# Varying a minibinder against a mannose PTS EIIB domain

The target is the PTS EIIB type-4 domain of the PTS system mannose-specific EIIAB component from *Escherichia coli* O157:H7.

Target sequence: GPNDYMVIGLARIDDRLIHGQVATRWTKETNVSRIIVVSDEVAADTVRKTLLTQVAPPGVTAHVVDVAKMIRVYNNPKYAGERVMLLFTNPTDVERLVEGGVKITSVNVGGMAFRQGKTQVNNAVSVDEKDIEAFKKLNARGIELEVRKVSTDPKLKMMDLISK

Starting binder: MTEIQRYEAYAFNRLAKMLIKTLRRAKRKGRETGDFAEMQREADKVVESQFDVLENLLSDPEGDPEQQAGQFRELRDAIRNTLLDPNDNED

Modelled complex:
């Protein structure tokens, strides 16, 4: 039934991870009790992982896990019915999670900073070929890919931004 | 003060307390072992990770990225130099 798994209140790509908009506005509007950073890179950085757990807003816990662990946690009935926000730094990790069986119907693209080797597609989002491939795979699965920096912005379609 | 500003102050305070504890621990270990190079290496690692998190937390995405990065580096260096001063025995 609907309470057999974690409830994913938001799946968001935001390479800043936990910051003011996430910790206040997005958390309140999605009514989550947990923020889970899903990233192999961040999970392997013990210091950064520890620091991120400390910046959850009051009433919310923060966690950092790699993709494989998130798949195991999602399937653990101990956490059934818990309402969570998932934070990712890139769409590749989202696609890996979905391929592992985690049910995600919509992904918010909140921020992907410009770096050397990426192409800026709007003021908050820059992508490389690996990002584009991951977005195409997610889109082919029927997953909504919407771009909003803040929850009150109108949704833009990620696929429109990368189709040129 | 806005809700976001209240959250930012809250998060900064928690991270600052962790940084102070971590640097004091590294300083005590350096005094105990006499290995101040290892003390410095441990401190540099923690300071870098701490300021990556702080920069993500506090940066204004509409601001000048080079100016903000410089400001974070200056704060980072001031905190590190104050807490790791070998003539300062405060815990």
């Amino acid at each position: 039934g609907p309470n057999d798994y974690m409830v994913i209140g938001l799946a968001r790509i935001d390479d800043r991870l936990i910051h003011g908009q996430v910790a206040t506005r997005w958390t309140k509007e999605t009514n989550v009790s947990r923020i889970i950073v899903v990233s192999d890179e961040v999970a392997a950085d013990t210091v950064r992982k520890t620091l991120l757990t400390q910046v959850a807003p009051p009433g919310v816990t923060a966690h950092v896990v790699d993709v494989a662990k998130m798949i195991r946690v999602y399937n653990n009935p101990k956490y059934a019915g818990e309402r969570v926000m998932l934070l990712f730094t890139n769409p590749t990790d989202v696609e890996r999670l979905v391929e592992g069986g985690v049910k995600i119907t919509s992904v918010n693209v909140g921020g992907m900073a410009f770096r050397q080797g990426k192409t800026q597609v709007n003021n908050a989002v820059s992508v490389d070929e690996k990002d584009i491939e991951a977005f195409k795979k997610l889109n082919a699965r029927g997953i909504e890919l919407e771009v909003r920096k803040v929850s009150t912005d109108p949704k833009l379609k990620m696929m429109d931004l990368i189709s040129k | 003060m806005t809700e976001i500003q209240r959250y930012e102050a809250y998060a900064f305070n928690r991270l600052a307390k962790m940084l102070i504890k971590t640097l004091r621990r590294a300083k005590r270990k350096g005094r105990e072992t006499g290995d101040f190079a290892e003390m410095q290496r441990e401190a540099d690692k923690v300071v870098e990770s701490q300021f990556d998190v702080l920069e993500n937390l506090l940066s204004d995405p509409e601001g000048d990225p080079e100016q903000q990065a410089g400001q974070f580096r200056e704060l980072r260096d001031a905190i590190r130099n104050t807490l790791l001063d070998p003539n300062d025995n405060e815990d």

All structures and outcomes here are computed predictions, not measurements.

## Candidate 1

Q: How would you describe the impact of A11W+R14H+N56E on binding?

A: Strongly negative, most likely. In the starting design, our first parent sequence, binder A11 rests against target V55, while R14 and N56 hydrogen-bond to target Q54 and R16. The variant has no reliable bound arrangement. Tryptophan may crowd alanine's spot, but any of the changes could be responsible.

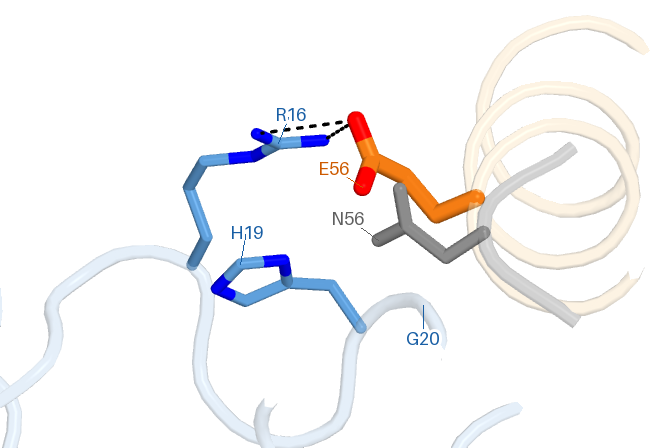
N56E near target R16, H19 and G20 (blue), with the old binder laid onto the new pose, the old side chain gray and the new one orange. Dashes in these pictures mark polar contacts in a single prediction; only those that persist from model to model count as bonds in the text.

## Candidate 2

Q: Which direction does affinity move with Y7W?

A: Downward, in the prediction. Binder Y7 nestles against target H19, G20, A23, T24 and P57 and hydrogen-bonds to the V55 backbone. Tryptophan keeps these interactions, but binder S49 and N56 lose target V47 and R16. The larger ring may shift how the binder sits.

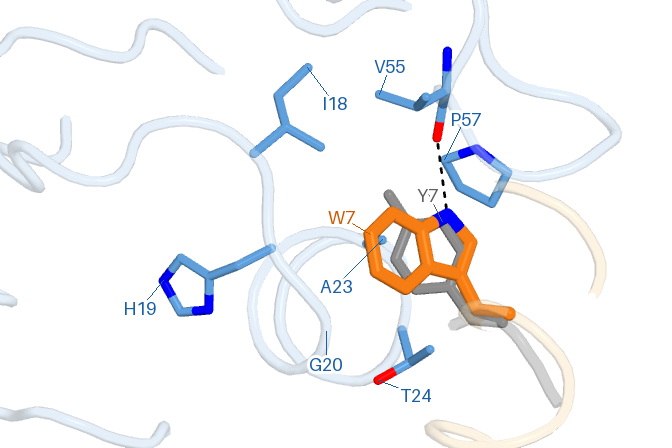
Y7W among target H19, G20, T24, V55 and P57.

## Candidate 3

Q: How does A11M+V53N affect recognition of the target?

A: Predicted recognition suffers badly. Binder A11 and V53 ordinarily meet target V55 and L51, and no convincing complex emerges after the changes. Extra bulk or a polar amide may suit this hydrophobic patch poorly.

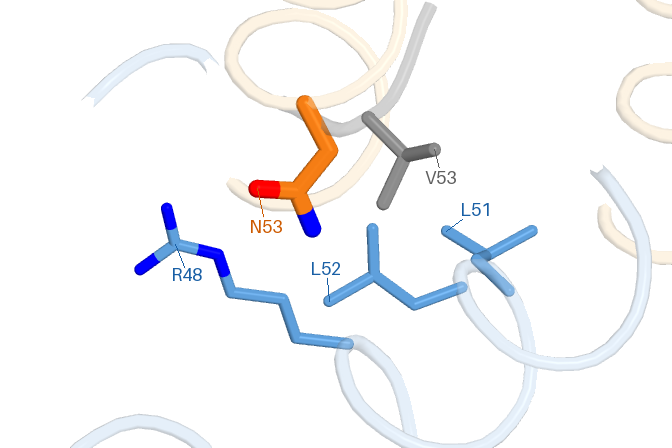
V53N beside target R48, L51 and L52.

## Candidate 4

Q: What is the impact of Y7Q on binding?

A: Very negative, most likely. The binder can no longer be placed with confidence. Glutamine can form hydrogen bonds, but probably cannot replace the broad ring lying between target H19, T24 and P57.

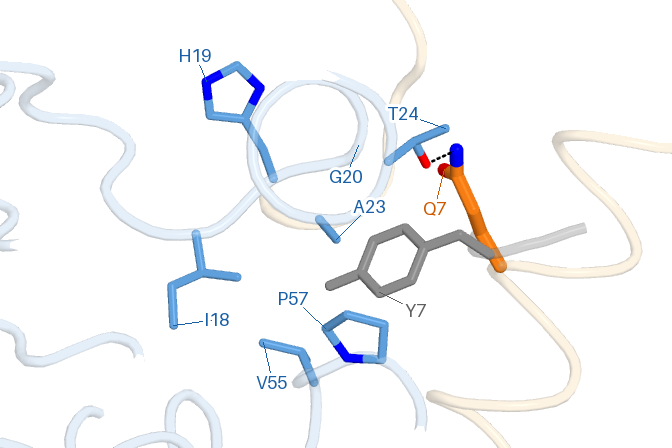
Y7Q among target H19, G20, T24, V55 and P57.

## Candidate 5

Q: Which way does affinity go with S49T?

A: Upward, by prediction, so this becomes the parent sequence. On the binder's second helix, threonine keeps serine's contact with target V47 and also reaches R48. Binder D52 gains a salt bridge to that arginine, and binder L57 meets target V55. The added methyl group plausibly makes a snugger fit.

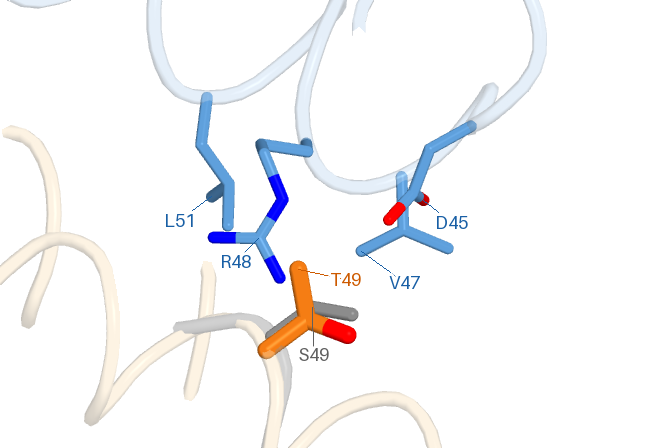
S49T beside target V47 and R48.

## Candidate 6

Q: What happens to recognition with I4T+A11Q+T49E?

A: It is expected to suffer greatly, and the binder's placement becomes uncertain. In the parent sequence, I4 touches target G20 and Q21, A11 touches target V55, and T49 touches target V47 and R48. Making all these positions more polar may undermine the packing.

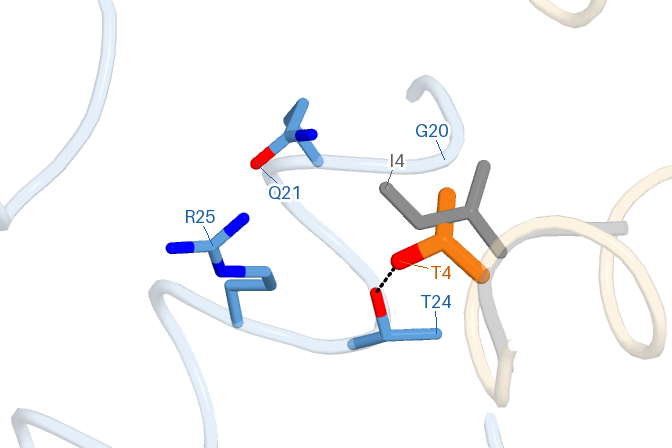
I4T near target G20, Q21 and T24.

## Candidate 7

Q: How would you describe the effect of T49L+D52E on binding?

A: Sharply negative, most likely. Leucine retains target V47 but loses R48, and the longer glutamate drops the salt bridge to R48. Keeping the negative charge does not preserve the pairing here.

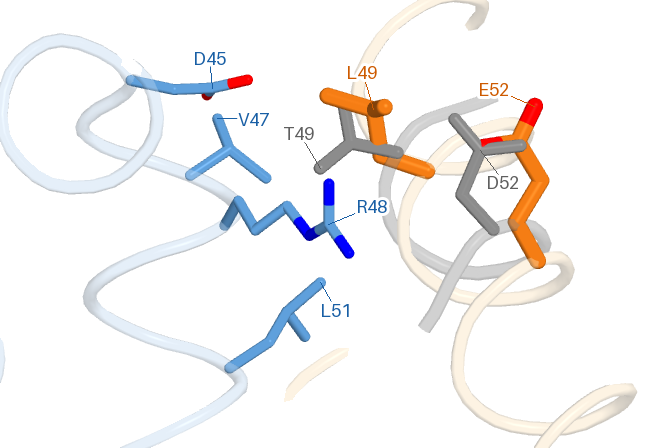
T49L+D52E beside target V47 and R48.

## Candidate 8

Q: Where does affinity move with I4L+Y7F+V53Y?

A: Far downward, as modelled, with no dependable binding position. Phenylalanine lacks the hydroxyl that lets tyrosine bond to the target's V55 backbone, while binder position 53 grows beside target L51 and position 4 changes shape beside target G20. Their effects cannot be separated.

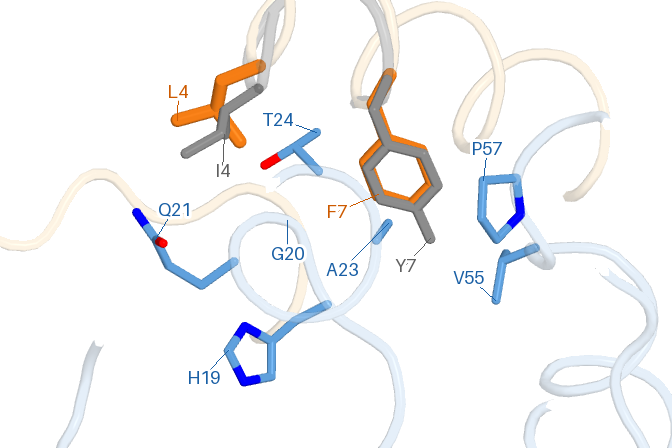
Y7F and I4L near target G20, Q21, T24 and V55.

## Candidate 9

Q: Can you help me understand recognition with T49L+V53F+L57Q?

A: It suffers severely in the prediction. Binder F53 spreads across target R48, L51 and L52, and binder Q57 trades target V55 for hydrogen bonds to R16 and I18. However, binder D52 loses its salt bridge, Y7 loses target P57, and N56 loses its bond to target R16. These losses may outweigh the gains.

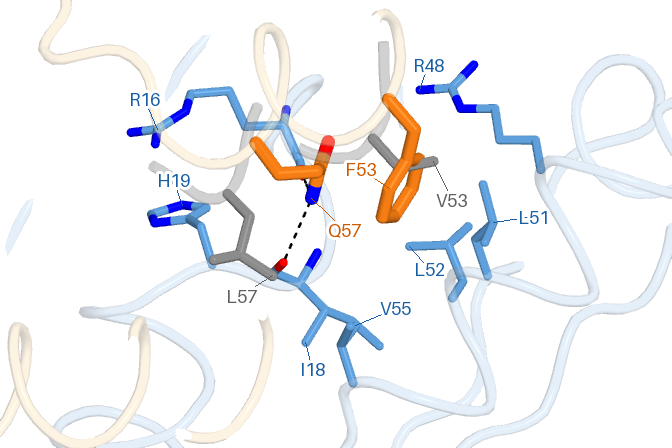
L57Q and V53F near target R16, I18, R48 and L51.

## Candidate 10

Q: What impact does I4L+Y10V+T49M have on binding?

A: A heavily negative one, most likely. The changes alter side chains facing target G20, P58 and V47, respectively. With no trustworthy complex to inspect, the cause remains open.

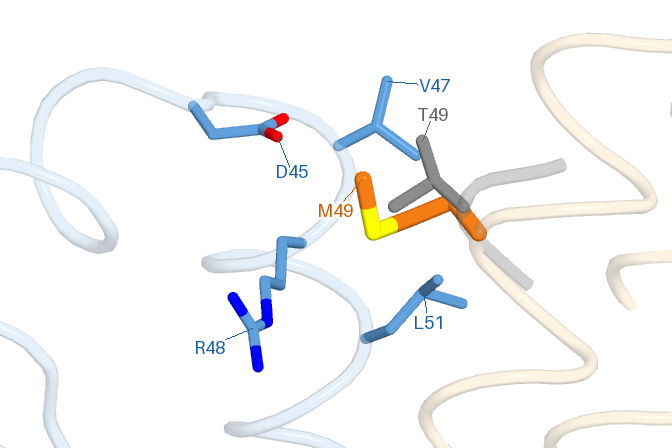
T49M beside target V47, R48 and L51.

## Candidate 11

Q: Which direction does affinity take with Y10V alone?

A: Steeply downward, by prediction. Binder Y10 lies against P58 in a target loop, a contact valine fails to hold. Farther along the first helix, binder E3 loses target T24, and I4 loses target G20 and Q21. Aromatic rings pack well on proline, so this pairing may steady the helix.

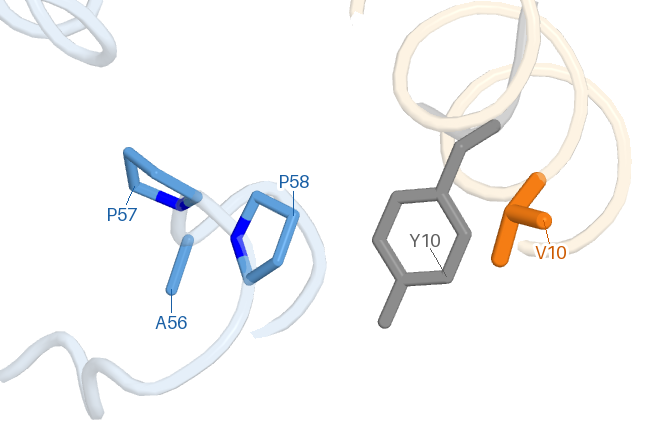
Y10V beside target A56, P57 and P58.

## Candidate 12

Q: How does recognition respond to M18H+N56E?

A: It is predicted to suffer. Histidine keeps methionine's contact with target L51 but loses Q54. Binder position 56 leaves target R16 for a salt bridge with R48, while binder T49 loses target V47 and R48. The new charge pair may come at the expense of packing.

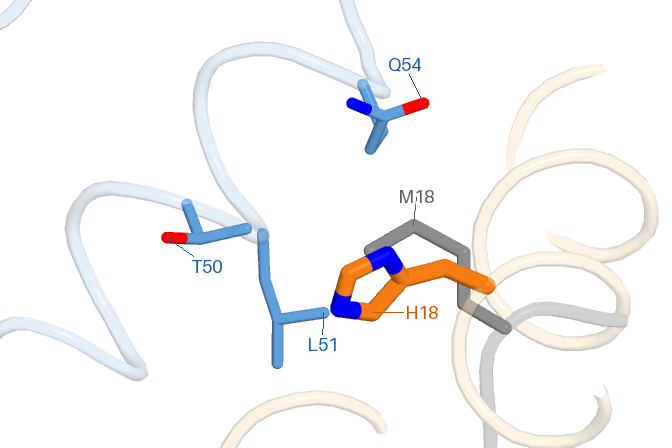
M18H near target T50, L51 and Q54.

## Candidate 13

Q: How would you describe the impact of R14H+S59W?

A: Negative for binding, most likely. Binder W59 keeps the backbone hydrogen bond to target R16 and adds packing there. But the shorter H14 only grazes target Q54, giving up arginine's hydrogen bonds, and binder D52 loses its salt bridge.

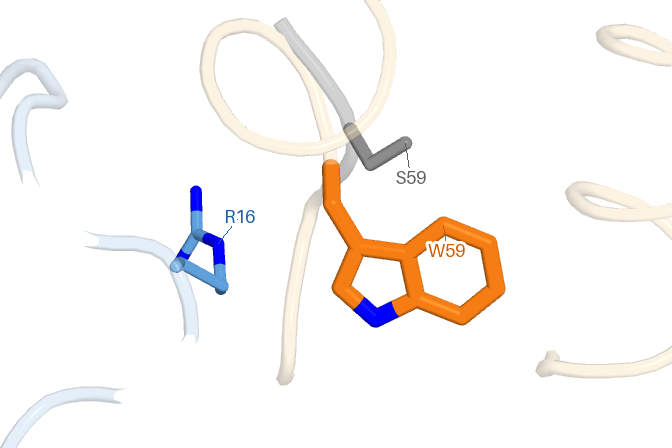
S59W beside target R16.

## Candidate 14

Q: Which way does M18K move affinity?

A: Slightly downward, as computed. Methionine lies against target L51 and Q54, whereas charged lysine merely brushes T50 and L51. A new salt bridge from binder K45 to target D45 may soften the loss.

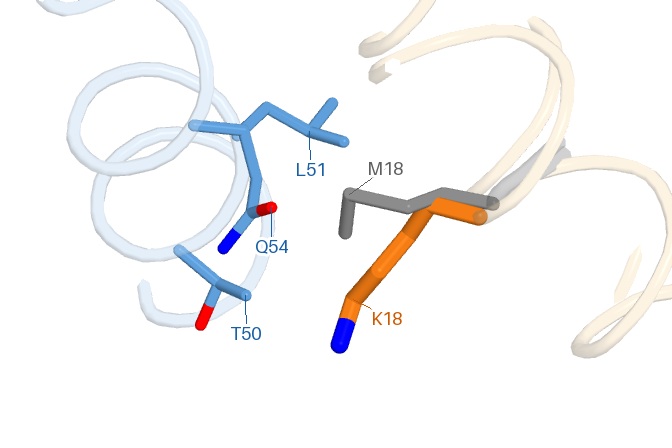
M18K near target T50, L51 and Q54.

## Candidate 15

Q: What does M18K+K45H+N81D do to recognition?

A: Predicted recognition looks essentially the same, and the parent sequence stays. Binder K18 holds target L51 without Q54, H45 picks up target V47, and position 81 on the third helix still makes no steady contact. Binder Q50 and L57 lose their packing, so gains and losses may cancel.

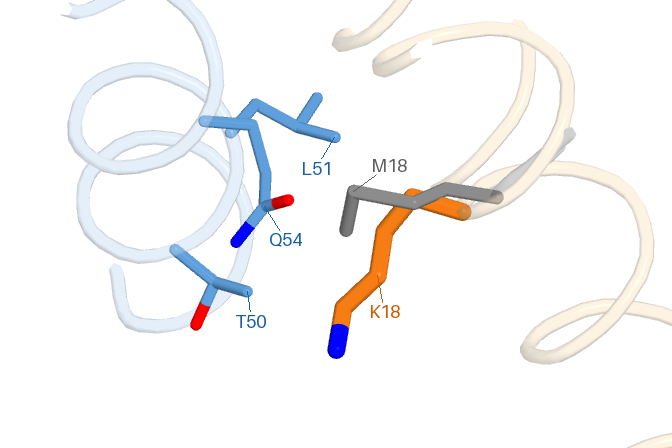
M18K with target T50, L51 and Q54.

## Candidate 16

Q: What is the impact of M18V+V46Y on binding?

A: Negligible, most likely, and neither change is kept. The smaller V18 retains target Q54 but loses L51. Binder Y46 turns a glancing touch on target V47 into fuller packing, perhaps compensating.

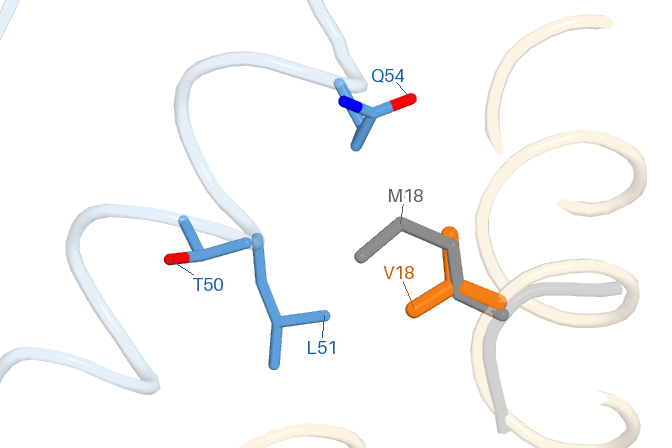
M18V near target T50, L51 and Q54.

## Candidate 17

Q: Where does affinity go with I4L+L19V+T22L?

A: Far upward, in the prediction, making this the parent sequence. Binder positions 19 and 22 previously had no steady contact. Now V19 meets target L51, and L22 skims target T50 and L51. Binder L4 keeps target G20 but loses Q21, binder Q50 and V53 loosen from target L51, and binder K45 pairs with target D45. Extending the first helix's hydrophobic face may help, though no change is isolated.

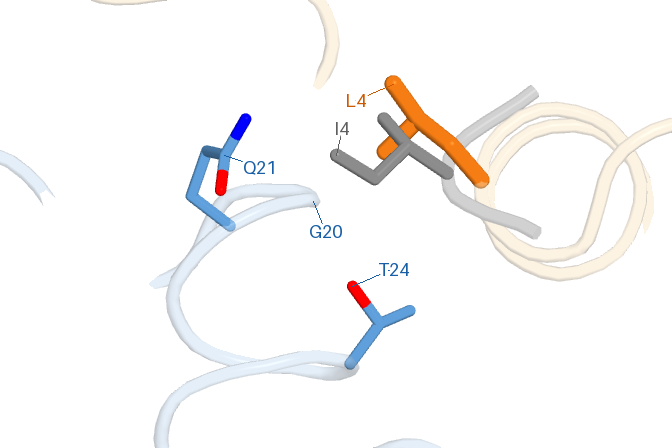
I4L near target G20, Q21 and T24.

## Candidate 18

Q: How does Q50G+F72V affect recognition?

A: Predicted recognition improves, and both changes are kept. Binder position 50 only grazes target L51 before and after, and position 72 on the third helix has no steady target contact. Binder Y7 regains target H19, while binder P61 loses target Q21 and K149. The contacts do not clearly explain the gain.

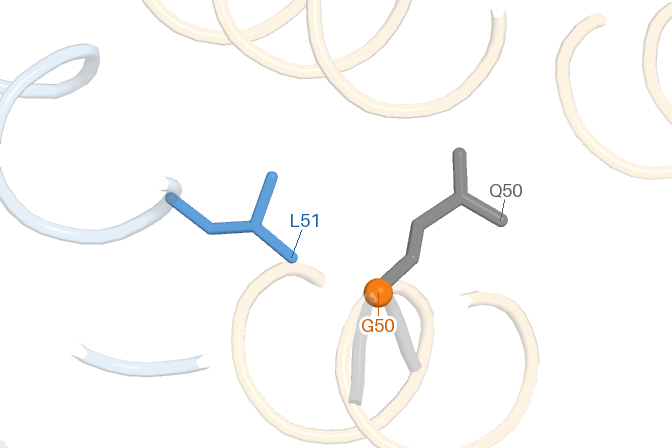
Q50G beside target L51.

## What this target wants

Candidate 18 ranks best overall and is predicted to bind far better than the start. It carries I4L+L19V+T22L+S49T+Q50G+F72V.

Final binder: MTELQRYEAYAFNRLAKMVIKLLRRAKRKGRETGDFAEMQREADKVVETGFDVLENLLSDPEGDPEQQAGQVRELRDAIRNTLLDPNDNED

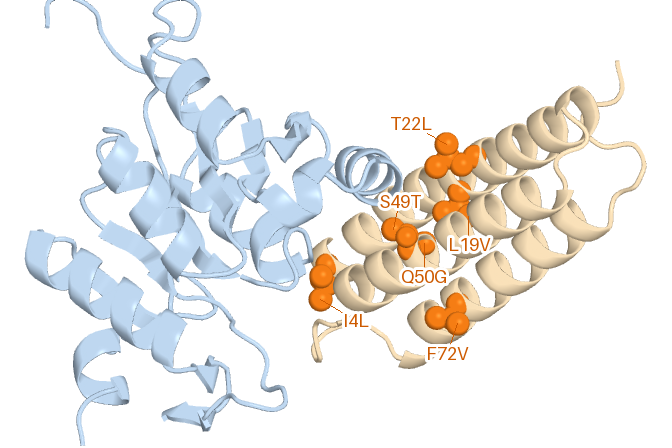
The final complex, with the target pale blue, the binder pale orange and side chains that differ from the start as orange spheres.

On the binder's first helix, the predictions favor tyrosine at position 7, combining ring packing with a hydrogen bond to the target's V55 backbone, and tyrosine at 10, against target P57 and P58. The best design also keeps a small A11 against target V55, R14 bonded to target Q54, and E3 paired with target K28. Hydrophobic L15, M18 and V19 cover target L51, with position 18 fairly tolerant.

On the second helix, they favor compact threonine at 49 against target V47 and R48, and aspartate at 52 to pair with that arginine. Binder K45 pairs with target D45, while N56 and S59 engage target R16.

The clearest things to avoid, by prediction, are tryptophan or glutamine at binder position 7 and valine at 10. Larger residues at 11 or 49, replacements for V53, R14H and N56E also fare poorly, though each appears only alongside other changes.